User: An arginine stands out among the leucines and alanines of one helix at this site on a bacterial ester cyclase. The binder is a nanobody, numbered sequentially along its chain, as is the target.

Target: MTDHRQRTQDINDRTYAAWNAHDPDAVAAVFAEDAVVREIGSPIESHGRAAVRARAVALLTAFPDFHLERVELIIDGDRHADRWILTGTHQGELFGIPPTGRRVRIEGATFTRMGPDGLVAEDVHLSDLAGLMAQLSG

Starting nanobody: QVQLVESGGGLVQAGGSLRLSCVVSGSHFSNPDMGWYRQAPGKQRELVAAIFSNGKKFYVDSVKGRFTISKDNAKKTVYLQMNSLKPEDTADYFCNLLNLMSPTLTVWGQGTQVTVSS

The two are predicted to dock like this:
């Protein structure tokens, strides 16, 4: 039980460290080769490390000062949920919107399932995308 | 394999109205986040309006008050009602799912041409 909790804590810490180091390869390395990433409200799924890496590149390009703050982490066996705050300045294309120069602050949550290999098998994101779009419009 | 089919475009005089439709197939999601985009010649594709699964809507400033996005989930169709059209609204119009998850997997339809004459 403690070992399970510590492994989950370690992988979650690695995830935040990779994002905040702006290292798409390190972000992708947290995920299993066949991992699935979903966003609530989107039927499109990202499959595999290559897709995870491409998503990280896109987000880090849109927000070169991207920062992810962990607000809360709840661990239950091979699943965990975290609540986070994303901040950044919109300096690259996002959602077909050219850079606006506006700073954004977005709250969200992620539900994660770990695989038997100790890597992330599935992430489900709940992001305040409507709030993001409002902030980009001014 | 999501497929998107846009329709309803055409030639219209300034001040006129058009209603665009987009049929979404190949998705089992009943209430996806959707957006309308446009691309004028020589310009990048830009978001115009969005409708989220929670019912919230977003419009860029240049169309706010003139365009209305809506959807009919039973018909898997998203609409863009365009009123008080201006020559600067001339573009190819595209619908798509809103997606931060896989920008490299975005699939587009053929679009529908809107031309607004002065």
């Amino acid at each position: 039980m403690t070992d399970h909790r510590q492994r989950t804590q370690d992988i979650n810490d690695r995830t935040y460290a990779a994002w905040n180091a702006h290292d798409p390869d390190a972000v992708a390395a947290v995920f299993a080769e066949d991992a699935v990433v979903r966003e609530i409200g989107s039927p499109i799924e990202s499959h595999g490390r290559a897709a995870v890496r491409a998503r990280a590149v896109a987000l880090l390009t849109a927000f070169p000062d991207f920062h992810l703050e962990r607000v809360e982490l709840i661990i239950d066996g091979d699943r965990h949920a975290d609540r986070w705050i994303l901040t950044g300045t919109h300096q690259g294309e996002l959602f077909g919107i050219p850079p606006t120069g506006r700073r954004v602050r977005i709250e969200g949550a992620t539900f994660t399932r770990m695989g038997p290999d100790g890597l992330v098998a599935e992430d489900v994101h709940l992001s305040d995308l409507a709030g993001l779009m409002a902030q980009l419009s001014g | 394999q999501v497929q998107l089919v846009e329709s309803g475009g055409g030639l219209v005089q300034a001040g006129g109205s058009l209603r665009l439709s987009c049929v979404v197939s190949g998705s089992h999601f009943s209430n996806p986040d959707m957006g309308w985009y446009r691309q004028a010649p020589g310009k990048q594709r830009e978001l115009v309006a969005a409708i989220f699964s929670n019912g919230k809507k977003f419009y860029v400033d240049s169309v706010k008050g003139r365009f209305t996005i809506s959807k009919d989930n039973a018909k898997k169709t998203v609409y863009l009602q365009m009123n008080s059209l201006k020559p600067e609204d001339t573009a190819d119009y595209f619908c798509n799912l809103l997606n931060l998850m896989s920008p490299t997997l975005t699939v587009w339809g053929q679009g529908t041409q809107v031309t607004v004459s002065s």

How do they meet?

Advisor: The nanobody's CDR3 reaches that arginine, target R55, and the nearby E39 and F95. CDR1 lies against the target loop around P43, and CDR2 against the helix bearing M133. All structures and binding effects here are model predictions, so experiments might show something different. Each candidate is compared with the template, the best design so far.

User: What does F to Y at position 58 in CDR2 do?

Advisor: The substitution is predicted to be tolerated. The ring keeps its contacts with target M133 and S137 and also reaches I97. The added hydroxyl apparently fits but brings no clear benefit, so the template keeps F58.

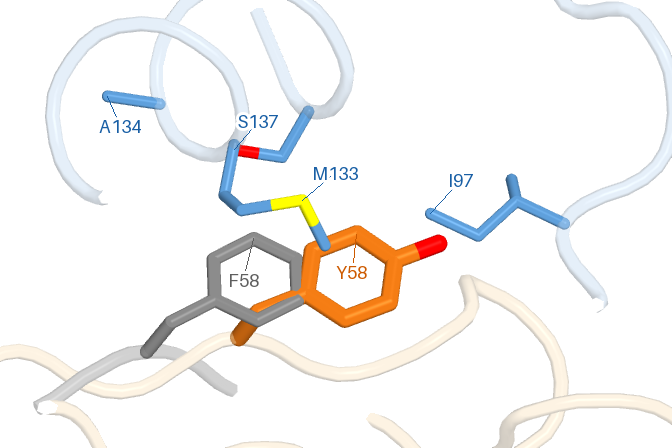
F to Y at position 58 near target I97, M133 and S137, with the old side chain gray, the new one orange and target residues blue. The close-ups each come from a single predicted structure, whose polar contacts are dashed; only those that persist from model to model count as bonds in the text.

User: And S to H at position 102 in CDR3?

Advisor: Predicted affinity holds steady. Histidine preserves serine's hydrogen bond to target S46 and adds contact with V37, I44 and E45. Covering more surface does not pay here, and S102 stays.

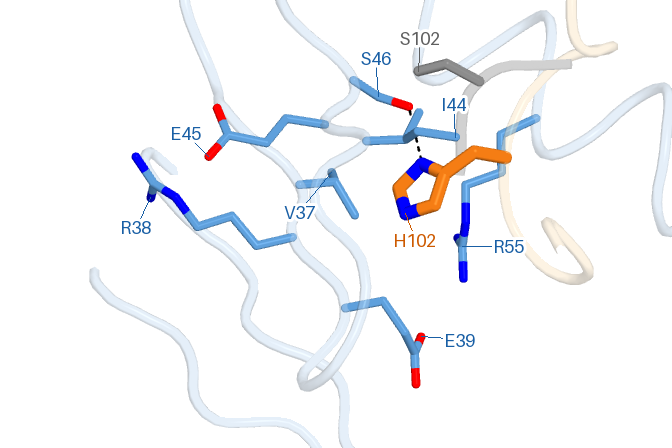
S to H at position 102, with target V37, I44, E45 and S46.

User: What about F to Y at both positions 29 and 52?

Advisor: This candidate is expected to be a weaker binder. In the template, F29 in CDR1 rests on target S42 and P43, and F52 in CDR2 on L129, A130 and M133. The candidate cannot be placed reliably on the target. A hydroxyl might be unwelcome in that greasy helical patch, but either substitution could be responsible, and neither is kept.

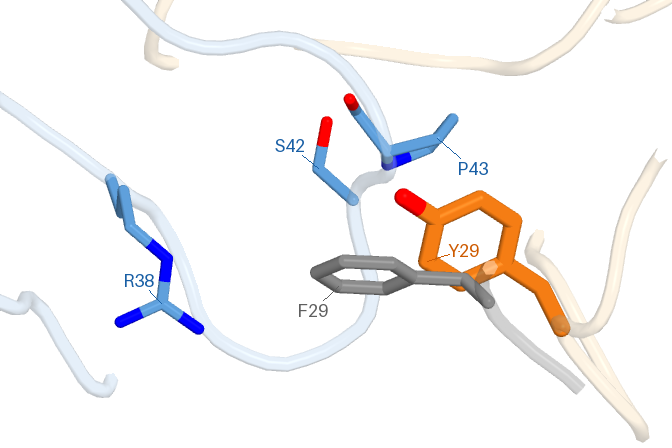
F to Y at position 29, with target R38, S42 and P43.

User: How does S to N at position 27 in CDR1 fare?

Advisor: It is expected neither to help nor to hurt. Serine touches target P43, whereas asparagine finds no consistent partner. Elsewhere, the backbone of binder L100 gains a hydrogen bond to target R55, and binder M101 reaches V37. The template is unchanged.

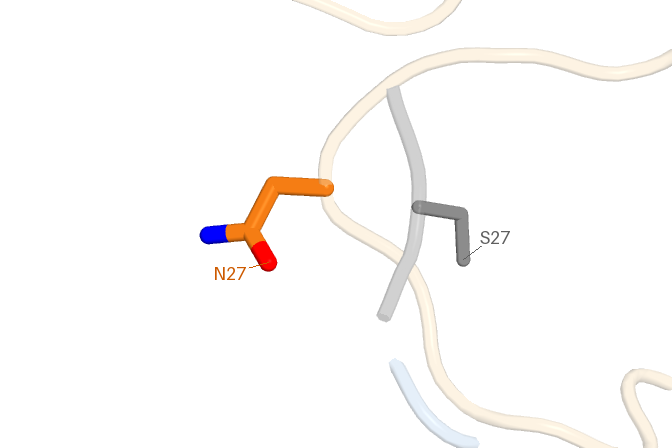
S to N at position 27, with the old binder overlaid on the new pose and no target residue close enough to draw.

User: Suppose we take F to S at position 29.

Advisor: That is predicted to be tolerated. The ring's contact with target S42 and P43 gives way to a light brush against G41 and P43. This suggests that the aromatic ring contributes little, though the template retains it.

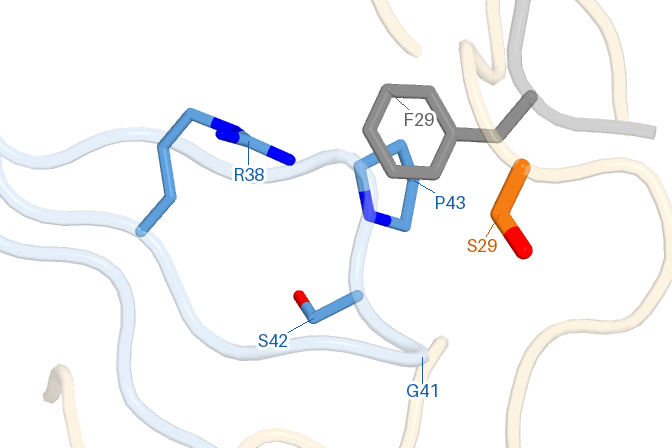
F to S at position 29, with target G41, S42 and P43.

User: What happens with N to T at position 31 in CDR1?

Advisor: Predicted affinity rises. Asparagine has no lasting contact with the target, and threonine only grazes G41, which hardly explains the gain. Its branched side chain may influence the loop's shape. The template now carries T31.

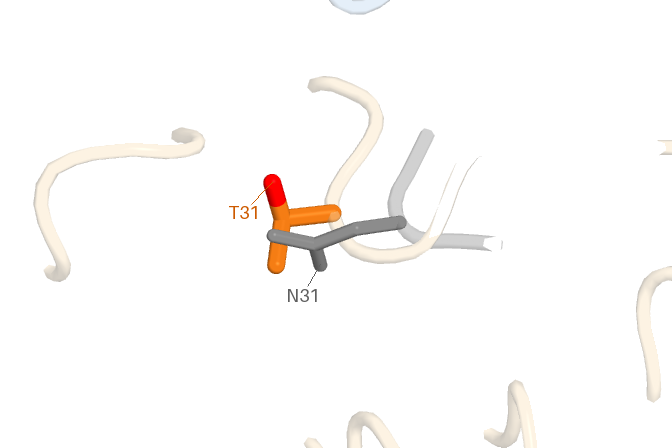
N to T at position 31, with no target residue near enough to be shown.

User: What of P to S at position 32 in CDR1, together with M to E at position 101 in CDR3?

Advisor: The pair is predicted to be damaging. Position 32 skims target G41 and P43 either way. M101 lies against target V37, E39, R55 and H125. Glutamate keeps V37, adds R38 and forms a salt bridge with R55, but loses H125 and sits near the negatively charged E39. Other contacts shift too, with binder V2 and F29 leaving P43. Charge repulsion may offset the salt bridge, or losing proline may loosen CDR1, and this candidate cannot separate the two. Both substitutions are dropped.

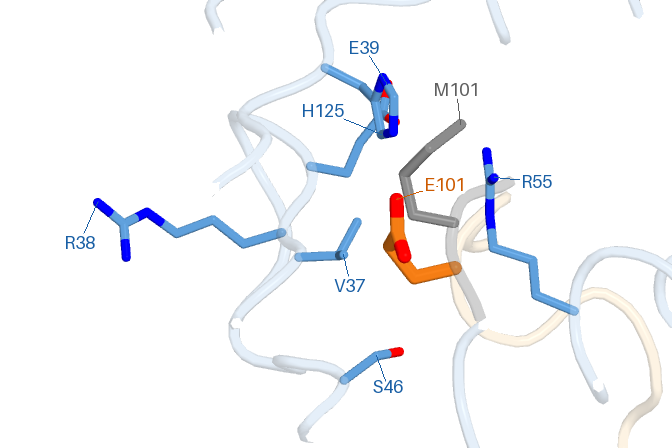
M to E at position 101, with target V37, E39, R55 and H125.

User: And M to V at position 101 alone?

Advisor: Predicted affinity increases. Valine gives up methionine's reach to target R55 and H125, settles against V37, R38 and E39, and hydrogen-bonds to S46 through its backbone. The backbone of binder L100 also bonds to R55, while hydrogen bonds from binder N99 to S42 and binder S102 to S46 disappear. A compact, uncharged side chain plausibly lets the loop sit more snugly against this strand. V101 joins the template.

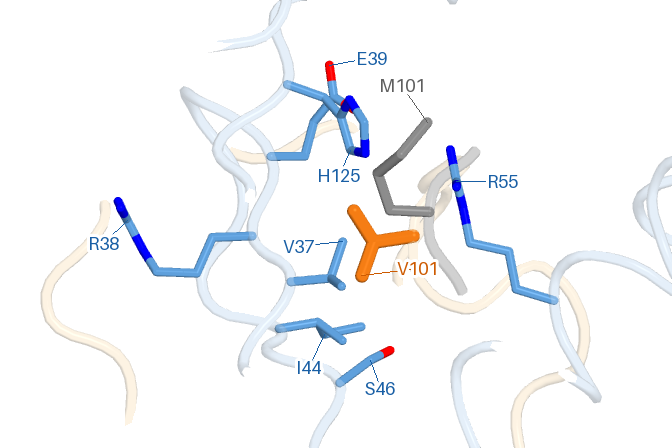
M to V at position 101, with target V37, R38, E39, S46 and R55.

User: How about F to E at position 58 with N to F at position 99 in CDR3?

Advisor: Predicted affinity falls sharply. In the template, F58 touches target I97, M133 and S137, and N99 touches I44, but the candidate has no dependable binding pose. A charge may suit that largely nonpolar surface poorly, or a ring may crowd CDR3. The blame cannot be divided, and the template stands.

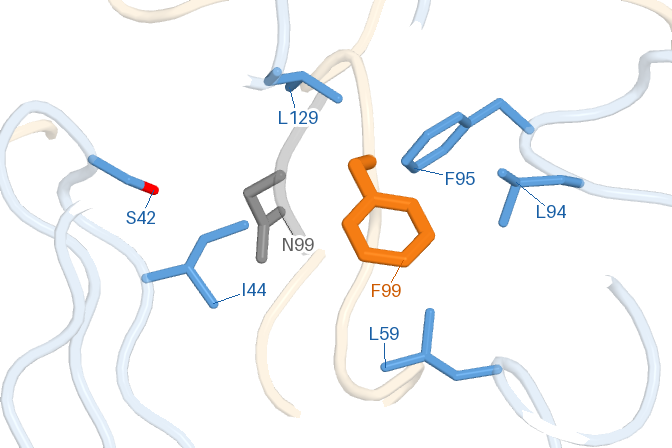
N to F at position 99, with the variant overlaid on the earlier design's pose near target S42, I44 and F95.

User: What does L to F at position 98 in CDR3 bring?

Advisor: It is expected to hurt. Both side chains contact target F95. The candidate even gains hydrogen bonds, from binder Y37 to the F95 backbone and from binder N99 to S42, so the contacts do not account for the loss. The rigid ring may simply fit less well, and L98 remains.

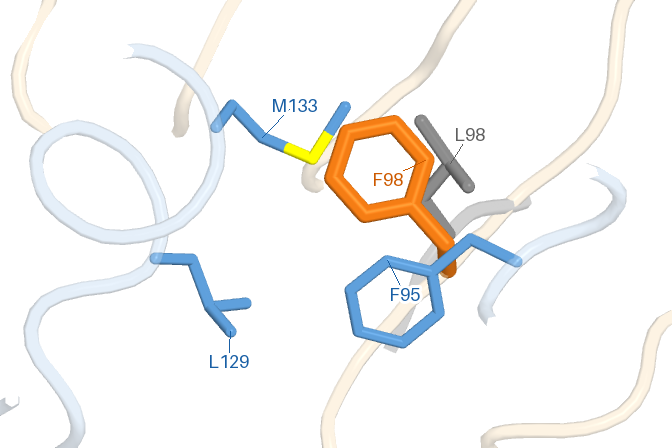
L to F at position 98, with target F95, L129 and M133.

User: And V to Y at position 101?

Advisor: A much weaker binder is expected. Tyrosine keeps target E39 but loses V37 and R38, and its backbone bonds to R55 instead of S46. Binder L100 loses its own bond to R55, binder L98 leaves F95, and binder D33 leaves L129. The large ring seems to push CDR3 out of place, so valine stays.

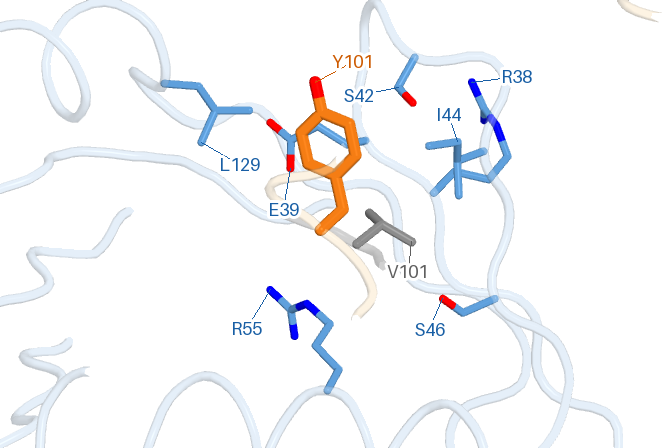
V to Y at position 101, with target R38, E39, S46 and R55.

User: What about S to I at position 27?

Advisor: Predicted affinity is essentially unchanged. Isoleucine meets target P43 just as serine does. With asparagine also tolerated, this position looks permissive, and the template keeps serine.

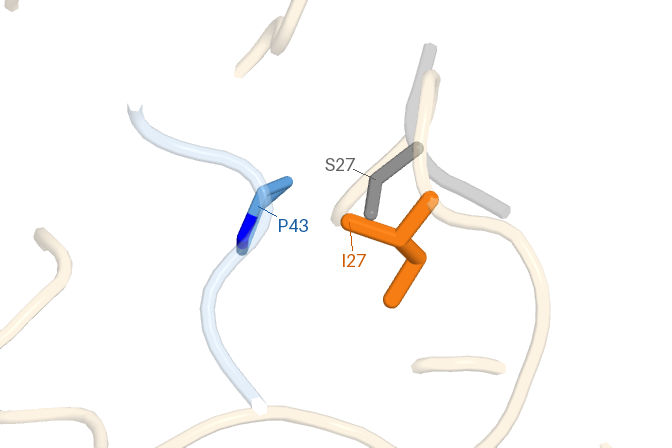
S to I at position 27, beside target P43.

User: How does L to Y at position 98 compare?

Advisor: It is predicted to be severely damaging. Tyrosine still touches target F95 and extends to M133, while binder Y37 and P103 gain hydrogen bonds to the F95 backbone. Again, added contacts fail to explain the result. Bulk plus a hydroxyl may be awkward among these nonpolar residues, and the substitution is discarded.

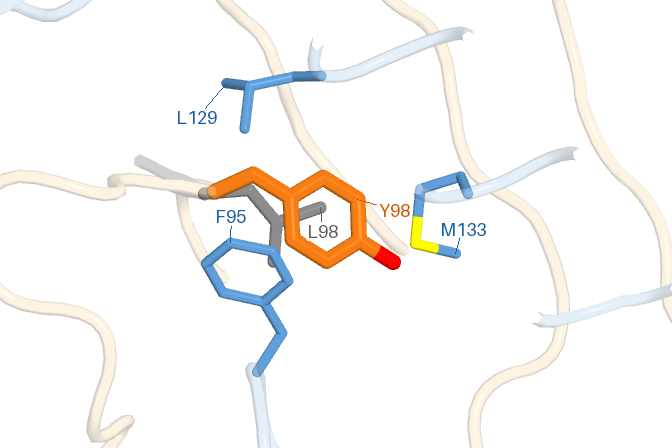
L to Y at position 98, with target F95, L129 and M133.

User: What follows from F to M at position 52 with T to N at position 104 in CDR3?

Advisor: Together they are predicted to be advantageous. Methionine covers the same target residues as phenylalanine, L129, A130 and M133, and position 104 only brushes A58 before and after. A flexible nonpolar chain may mold better to the helix, but the contacts show no cause and neither substitution can claim the credit alone. Both enter the template.

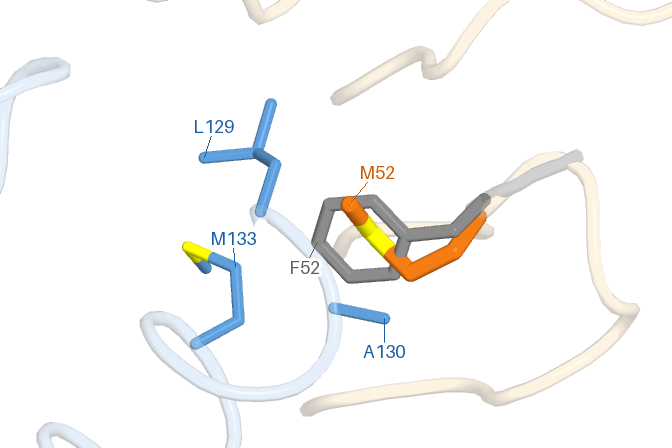
F to M at position 52, with target L129, A130 and M133.

User: And L to N at position 98?

Advisor: Predicted affinity decreases steeply. Leucine nestles against target F95, whereas the asparagine candidate has no trustworthy placement. Since this polar residue and both aromatic ones fare worse, the spot appears to need leucine's shape as well as its greasiness. L98 is retained.

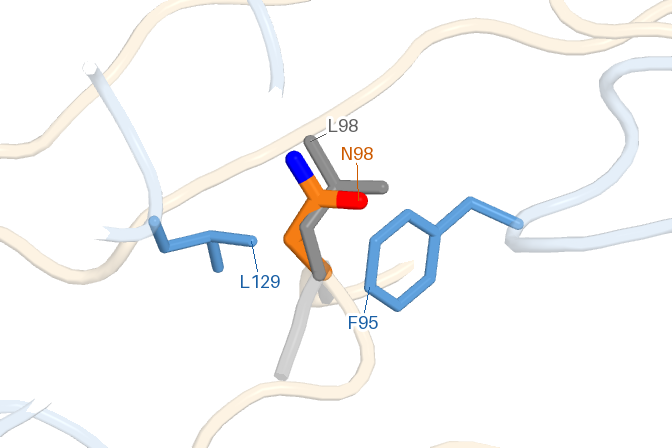
L to N at position 98, with the variant overlaid on the earlier design's pose beside target F95 and L129.

User: Which design comes out best overall?

Advisor: The one combining N to T at position 31, F to M at position 52, M to V at position 101 and T to N at position 104. Its interface is modelled with confidence, and it is expected to be a much stronger binder than the starting nanobody.

Final design: QVQLVESGGGLVQAGGSLRLSCVVSGSHFSTPDMGWYRQAPGKQRELVAAIMSNGKKFYVDSVKGRFTISKDNAKKTVYLQMNSLKPEDTADYFCNLLNLVSPNLTVWGQGTQVTVSS

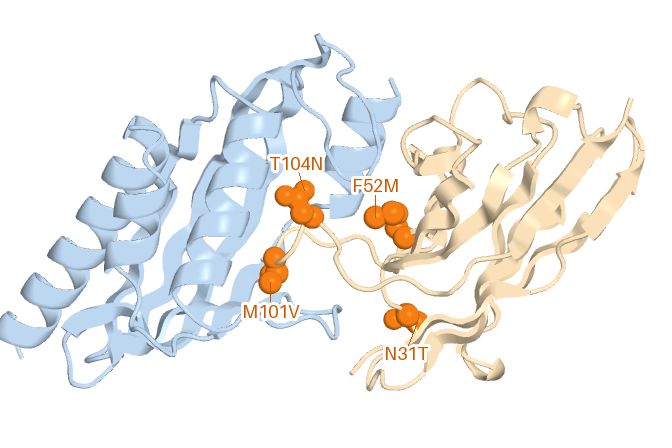
The whole final complex, with the target pale blue, the binder pale orange and side chains that differ from the start as orange spheres.

User: So what does this target want from a binder?

Advisor: The predictions favor a closely fitting, mostly nonpolar CDR3. They prefer leucine at binder position 98 against target F95, and a compact valine at 101 against V37, R38 and E39. Binder L97, L100 and P103 extend that surface, though no candidate varies them. Target R55 is met by the L100 backbone, a bond that also appears in unimproved candidates and so is not sufficient by itself.

Against the target's M133 helix, the best design uses nonpolar M52 and aromatic F58, where tyrosine also serves. In CDR1, threonine is favored at 31, while 27 and 29 accept quite different side chains.

The predictions argue against aromatic rings or asparagine at 98 and tyrosine at 101. Glutamate at 58 or 101, phenylalanine at 99, serine at 32 and tyrosine at 29 or 52 are suspect, but appear only in paired substitutions. Throughout, the models seem to reward a side chain that fits its spot over one that merely touches more of the target.